Scientist: The site on this DUF493 domain-containing protein includes its very last residue, a leucine at the end of a strand. Here are the target and the starting minibinder.

Target: MVGPPSPLSFPTDYPVKVVGRPEDGFRARVHSIVLRHAPALDAERVTERPSANGKYVSISYVLVAESRAQIEALIAELQACDGVMMLL

Starting binder: ENFFFFFLFFKMDDDLYDFLSDFTLEFLDYGDSSSDTEEAFLEFLARILADGKKKKQFKEFLEYLKTLSDEEREELVSAFRRMIRKLSR

In silico complex, binder last:
Amino acid sequence: MVGPPSPLSFPTDYPVKVVGRPEDGFRARVHSIVLRHAPALDAERVTERPSANGKYVSISYVLVAESRAQIEALIAELQACDGVMMLL
Amino acid sequence: ENFFFFFLFFKMDDDLYDFLSDFTLEFLDYGDSSSDTEEAFLEFLARILADGKKKKQFKEFLEYLKTLSDEEREELVSAFRRMIRKLSR
Repeated sequence: MVGPPSPLSFPTDYPVKVVGRPEDGFRARVHSIVLRHAPALDAERVTERPSANGKYVSISYVLVAESRAQIEALIAELQACDGVMMLL
Repeated sequence: ENFFFFFLFFKMDDDLYDFLSDFTLEFLDYGDSSSDTEEAFLEFLARILADGKKKKQFKEFLEYLKTLSDEEREELVSAFRRMIRKLSR
């Protein structure tokens, strides 16, 4: 079976989308986590897309990943973040 | 456990990645307003298949799934199952 993805060359652009309910400071919590792991994040590389009924939001980040450990730490913290329904 | 899952999207075509994001948001809206998650998912799927553009994108997603290992596909399914459980109250 194929193991982990074939080699990532760092640095690399790494897209991530955080889907959740936009309530109780959700956006601020997610943004704070991403900035701690990727402090050089370009504000123009952050977009949002609400669901049709406005009950959910997808926050899209394109960050420059410097290492696998950085990505793993970021994903782990986002998975533990209150309000996150799905990470893509 | 889930870090392999997140590498699946790294090489995904941008249009397909956006489709999956939209699919997720639409599914959540449908499930949130329904008392029967399984029925909501079936109704949602019927809507995707009735829209020519969304149907084509869904077929492209199915082709992408064929490139994955069984383990990778299972991780994707597990992620959606976890999301669905979070809809349950």

Colleague: That leucine is L88, and the binder is modelled against the strands and helix around it. Every structure and binding outcome here is a prediction, with no measured affinity behind it. Each candidate mutates the template, meaning the best binder so far.

Scientist: Binder L28, in helix 2, rests against target Y56 and M85. True or false: L to F at position 28 weakens binding.

Colleague: True, predicted binding is weaker. The ring adds target V19 and M86, but binder A79 and F80 lose M86, so the extra bulk may displace helix 5.

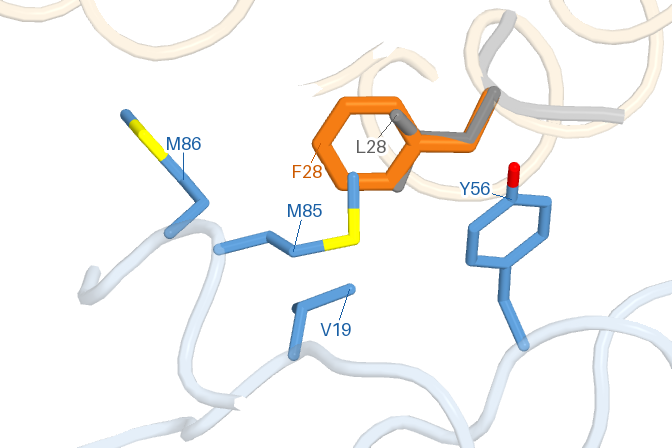
L to F at position 28 beside target V19, Y56, M85 and M86, with the old side chain gray, the new orange and the target blue. Each close-up shows one of several predicted models, with close polar atoms joined by dashes; the text goes by what most predictions agree on, which may be fewer bonds.

Scientist: Binder F9, in helix 1, touches target L88. Tell me whether F to L at position 9 affects binding.

Colleague: It seems to: predicted binding improves, and this becomes the template. Leucine keeps L88, while binder F3 gains target L8 and I71. A smaller hydrophobic side chain may let the helix settle better.

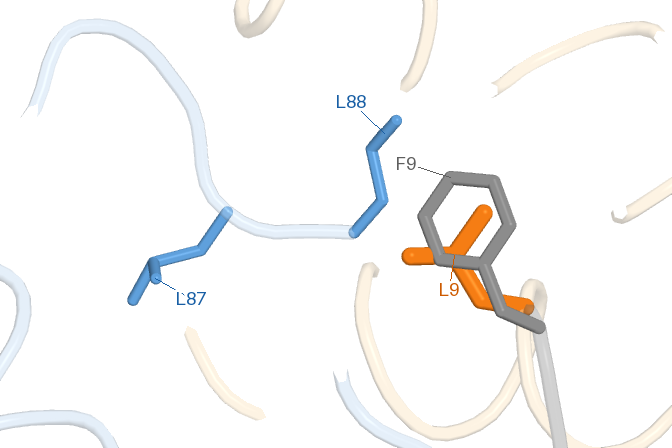
F to L at position 9, with target L87 and L88.

Scientist: Binder L25, in helix 2, lies across target R49, S51, Y56, V57 and S58. Would L to D at position 25 bind better or worse?

Colleague: Far worse, by prediction. Aspartate forms a salt bridge with target K17 and hydrogen bonds to R49 and S58, but loses S51, Y56 and V57, and the binder shifts. Polar bonds apparently cannot replace leucine's broad coverage.

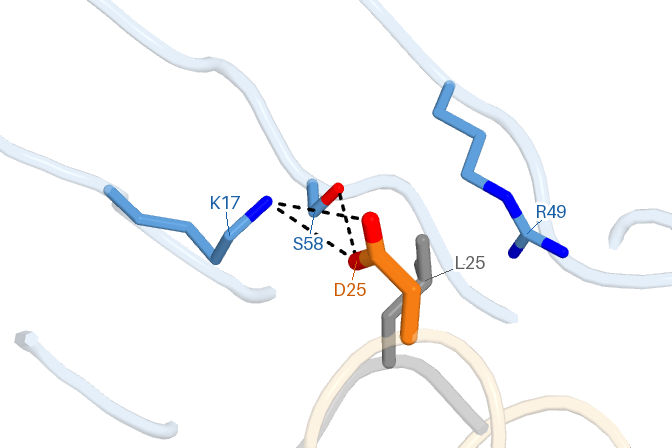
L to D at position 25, the old binder overlaid on the new pose, with target K17, R49 and S58.

Scientist: Binder F10, in helix 1, meets target L8, Y14 and P15. Would skipping F to M at position 10 mean missing a better binder?

Colleague: Yes, it is predicted to bind better and becomes the template. Methionine keeps L8 and Y14 but gives up P15, and binder E1 gains a hydrogen bond to target Q79. A flexible side chain may fit more comfortably here.

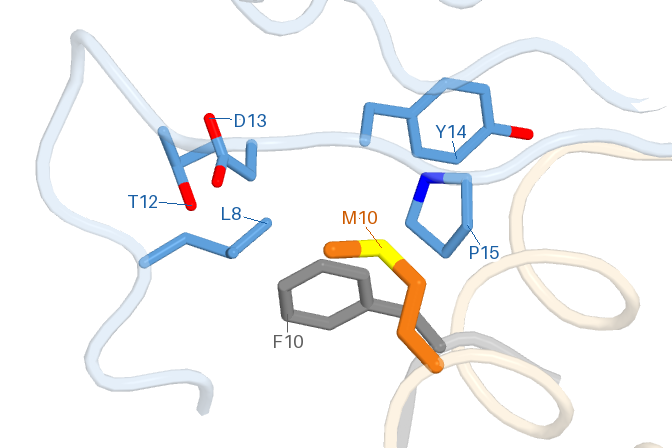
F to M at position 10, with target L8, Y14 and P15.

Scientist: Binder L25 still covers target R49, S51 and Y56 through S58. Does L to D at position 25 undermine this newer template?

Colleague: Yes, predicted binding falls sharply. Aspartate again pairs with target K17, the binder shifts, and its F3 loses target R68 and I71. The cost probably extends well beyond the mutated position.

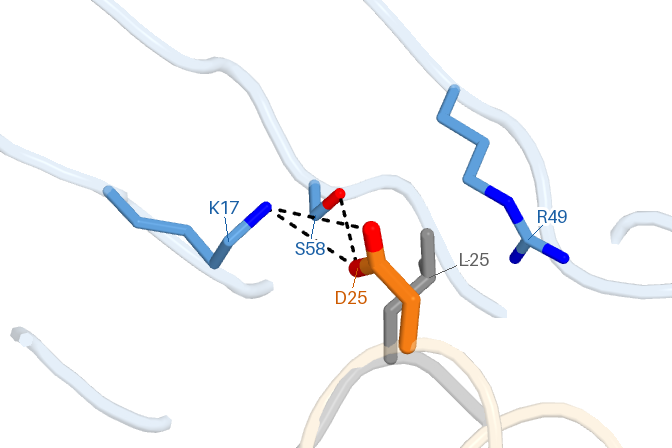
L to D at position 25, the old binder overlaid on the new pose, with target K17, R49 and S58.

Scientist: In helix 1, binder F3 touches target R68, I71 and E72, and F6 touches I75 and L87. Does F to D at position 3, with F to M at position 6, outperform the template?

Colleague: No, it is predicted to underperform badly. D3 pairs with target R68 but sits near negatively charged E72, while M6 moves to I71 and E72. Repulsion and lost aromatic packing could both contribute.

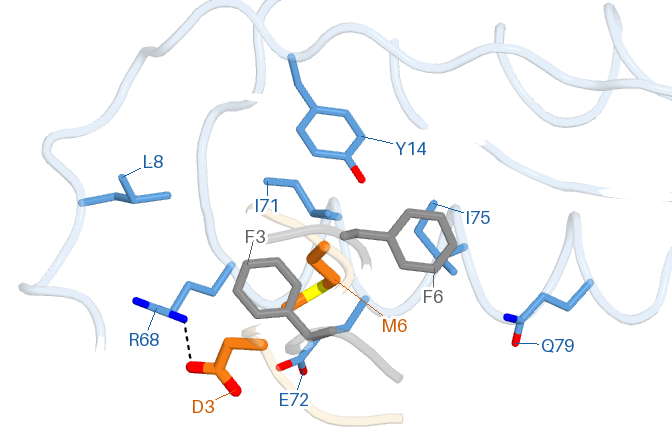
F to D at position 3 and F to M at position 6, with target R68, I71, E72 and I75.

Scientist: Nearby, binder F4 has no lasting target contact, and F5 only grazes target M86, L87 and L88. True or false: F to W at position 4, with F to A at position 5, weakens binding.

Colleague: True, the predicted loss is large. Neither new residue holds onto the target, and binder F6 loses target L87. The helix may sit differently, but the contacts don't say which mutation is responsible.

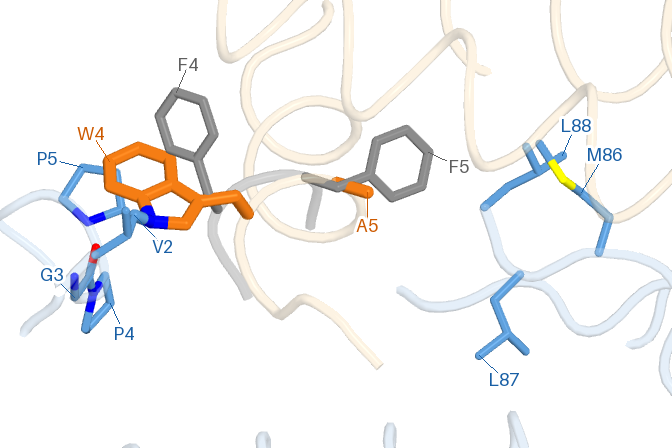
F to W at position 4 and F to A at position 5, with target V2 through P5 and M86 through L88.

Scientist: Binder F3 lies against target R68, I71 and E72. Tell me whether F to A at position 3 matters.

Colleague: It seems to: predicted binding weakens. Alanine makes no stable contact, presumably being too short to reach the surface the ring covers.

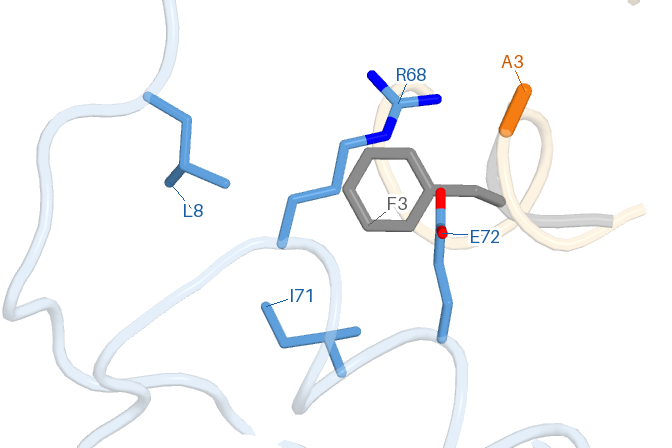
F to A at position 3, with target L8, R68, I71 and E72.

Scientist: Binder E26, in helix 2, touches target S51 and hydrogen bonds to the backbone of A52. Would E to L at position 26 be better or worse?

Colleague: Worse, in the prediction. Leucine loses both contacts, and binder D29 loses its hydrogen bond to target N53. This loop seems to suit polar partners.

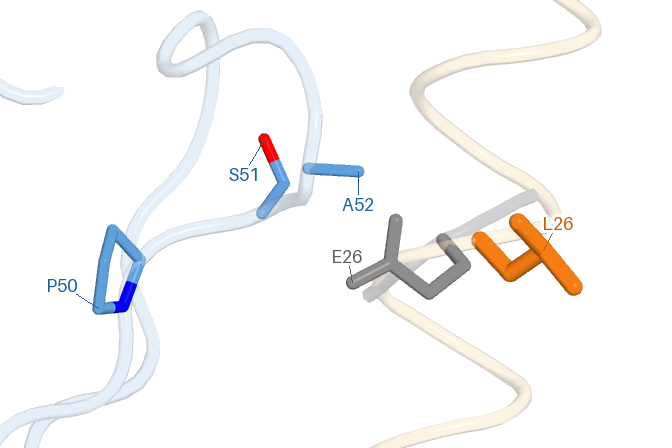
E to L at position 26, with target P50, S51 and A52.

Scientist: Binder K86, in helix 5, touches target M85 and hydrogen bonds to the backbone of V84. Would dropping K to E at position 86 forfeit a better binder?

Colleague: No, predicted binding declines steeply. Glutamate keeps M85 but loses the hydrogen bond, probably because it cannot donate one to a backbone carbonyl.

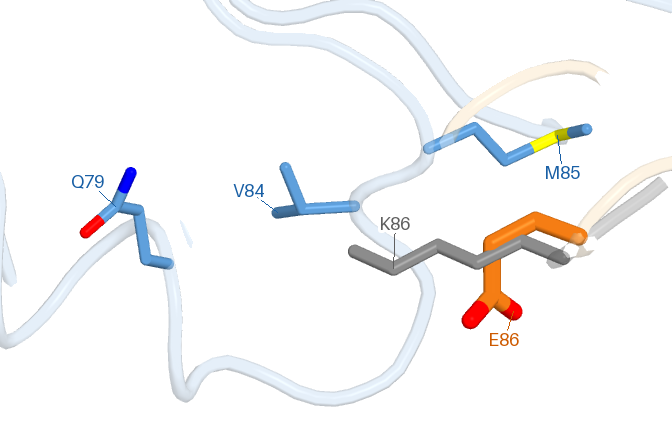
K to E at position 86, with target Q79, V84 and M85.

Scientist: Binder F7, in helix 1, touches target P4, S6 and L8, and F80, in helix 5, touches M86. Does F to W at position 7, with F to S at position 80, undermine the template?

Colleague: Yes, predicted binding is weaker. W7 retains only target L8, and S80 leaves the interface. Either loss of packing might explain it.

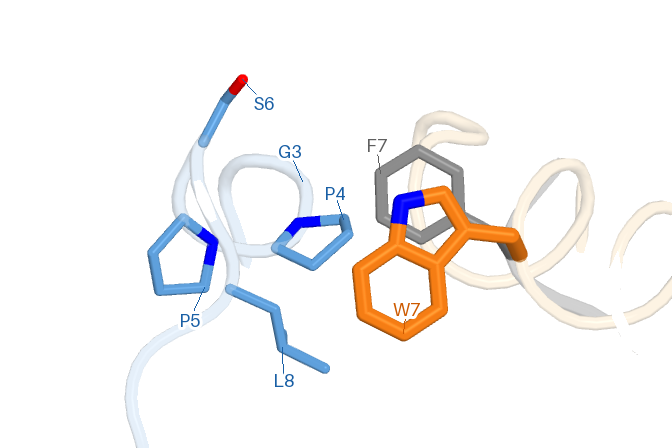
F to W at position 7, with target P4, S6 and L8.

Scientist: Binder D22, in helix 2, forms a salt bridge with target R49. Does D to E at position 22 outperform the template?

Colleague: No, they are predicted to perform alike, so the template stays. Glutamate keeps the bridge, suggesting that a little extra length is tolerated.

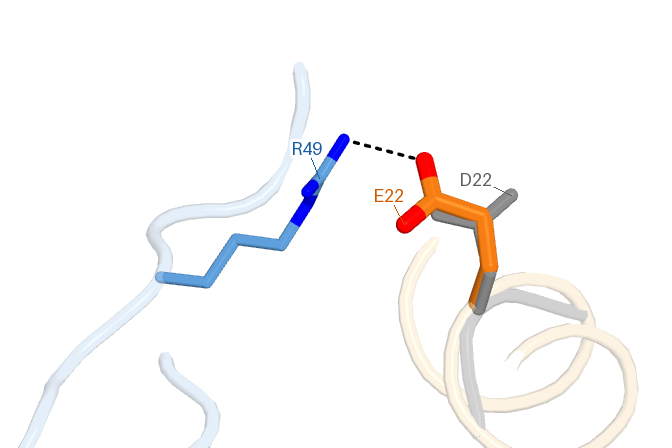
D to E at position 22, with target R49.

Scientist: Binder F6 touches target I75 and L87, while D29, in helix 2, hydrogen bonds to S51, N53 and K55. True or false: F to L at position 6, with D to E at position 29, weakens binding.

Colleague: True, as modelled. L6 keeps target I75 and trades L87 for L88, while E29 loses the bond to K55's backbone. Aspartate may fit this loop more closely, but the two effects can't be separated.

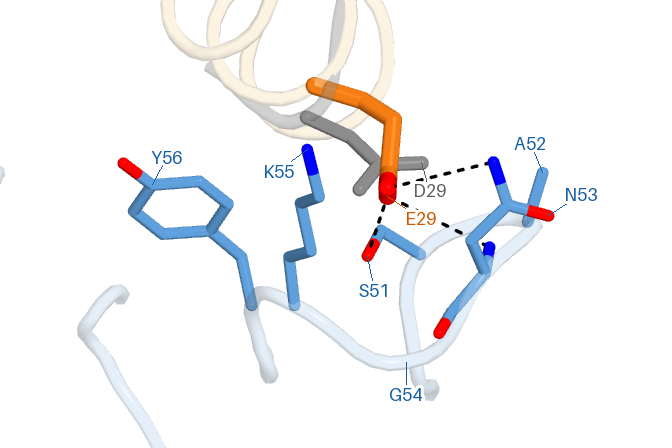
D to E at position 29, with the target stretch from S51 to Y56.

Scientist: Binder L28 touches target Y56 and M85, and the terminal R89 has no lasting contact. Tell me whether L to F at position 28, with R to Q at position 89, affects binding.

Colleague: It seems to: predicted binding improves, and both mutations enter the template. F28 adds target V19 and M86, while Q89 stays out of contact. The same ring fared worse in the starting binder, so the difference could come from Q89 or from L9 and M10. The contacts don't settle it.

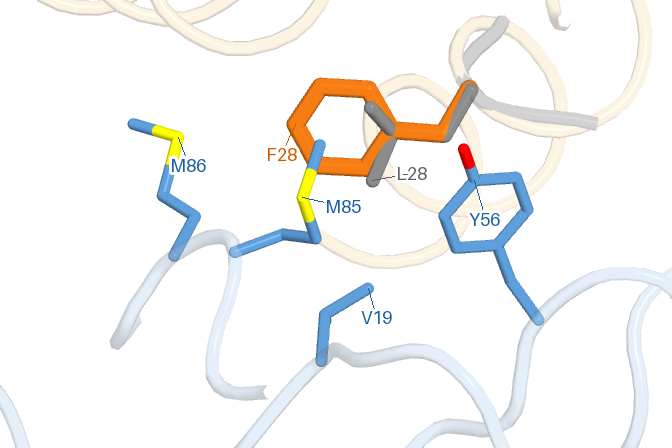
L to F at position 28, with target V19, Y56, M85 and M86.

Scientist: Binder D22 still pairs with target R49. Would D to L at position 22 bind better or worse?

Colleague: Far worse, by prediction, and no reliable placement of the binder emerges. Since glutamate is tolerated, losing the negative charge is the likely cause.

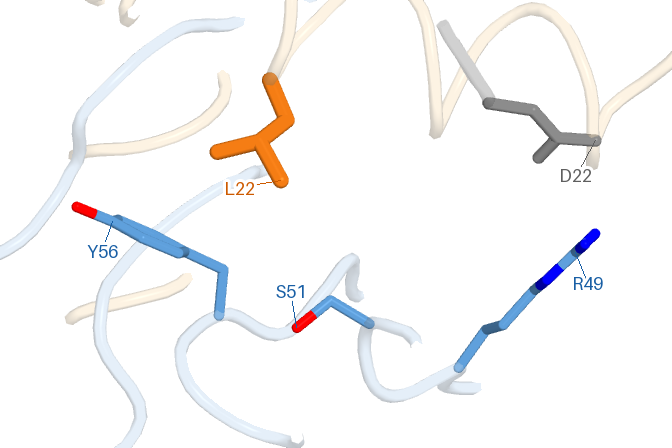
D to L at position 22, overlaid on the earlier pose, with target R49, S51 and Y56.

Scientist: Binder F3 now touches target L8, R68, I71 and E72. Would leaving out F to K at position 3 mean missing a better binder?

Colleague: No, predicted binding drops heavily. Lysine only brushes target R68, which may repel it. Together with the alanine and aspartate candidates, this suggests the patch needs a large hydrophobic group.

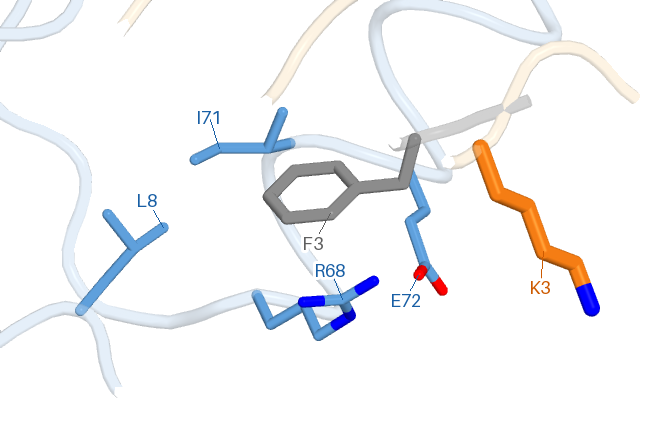
F to K at position 3, with target L8, R68, I71 and E72.

Scientist: Binder D32, in a loop, forms a salt bridge with target R21, touches K55 and hydrogen bonds to Y56. Does D to H at position 32 undermine the template?

Colleague: No, it keeps pace in the prediction, and the template stays. Histidine retains K55 and Y56 without the bridge, so that charge pair seems dispensable.

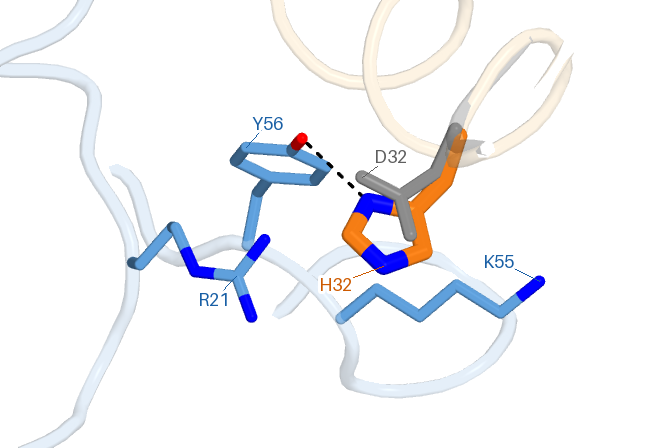
D to H at position 32, with target R21, K55 and Y56.

Scientist: Which binder comes out best overall?

Colleague: The one carrying L9, M10, F28 and Q89. It is predicted to bind far better than the start, with a confidently modelled interface.

Final binder: ENFFFFFLLMKMDDDLYDFLSDFTLEFFDYGDSSSDTEEAFLEFLARILADGKKKKQFKEFLEYLKTLSDEEREELVSAFRRMIRKLSQ

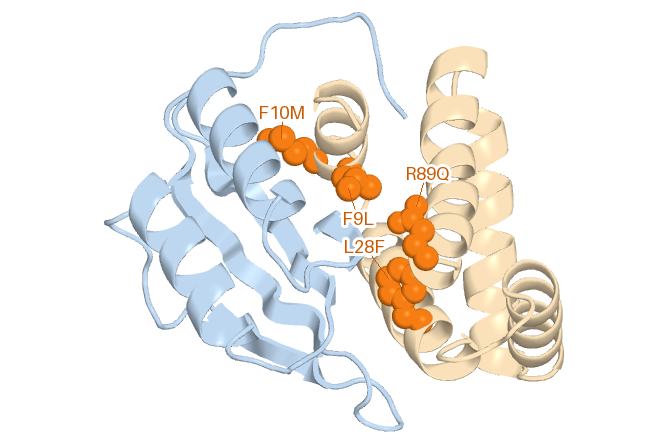
The final complex, target pale blue and binder pale orange, with side chains that differ from the start as orange spheres.

Scientist: What does this target want from a binder?

Colleague: In helix 1, the predictions favor phenylalanine at position 3 against target L8, R68 and I71, with leucine at 9 beside L88 and methionine at 10 beside Y14. Phenylalanines at 5, 6 and 7 look worth keeping, though they change only in paired mutations.

In helix 2, they favor an acid at 22 for target R49, leucine at 25 across the strands, and polar residues at 26 and 29 for the loop after S51. Phenylalanine at 28 suits target V19, Y56, M85 and M86 only in the later sequence, while position 32 accepts aspartate or histidine.

They disfavor a small or charged side chain at binder position 3, leucine at 22 or 26, and glutamate replacing lysine at 86. They also argue against trading the hydrophobic coverage at 25 for a salt bridge.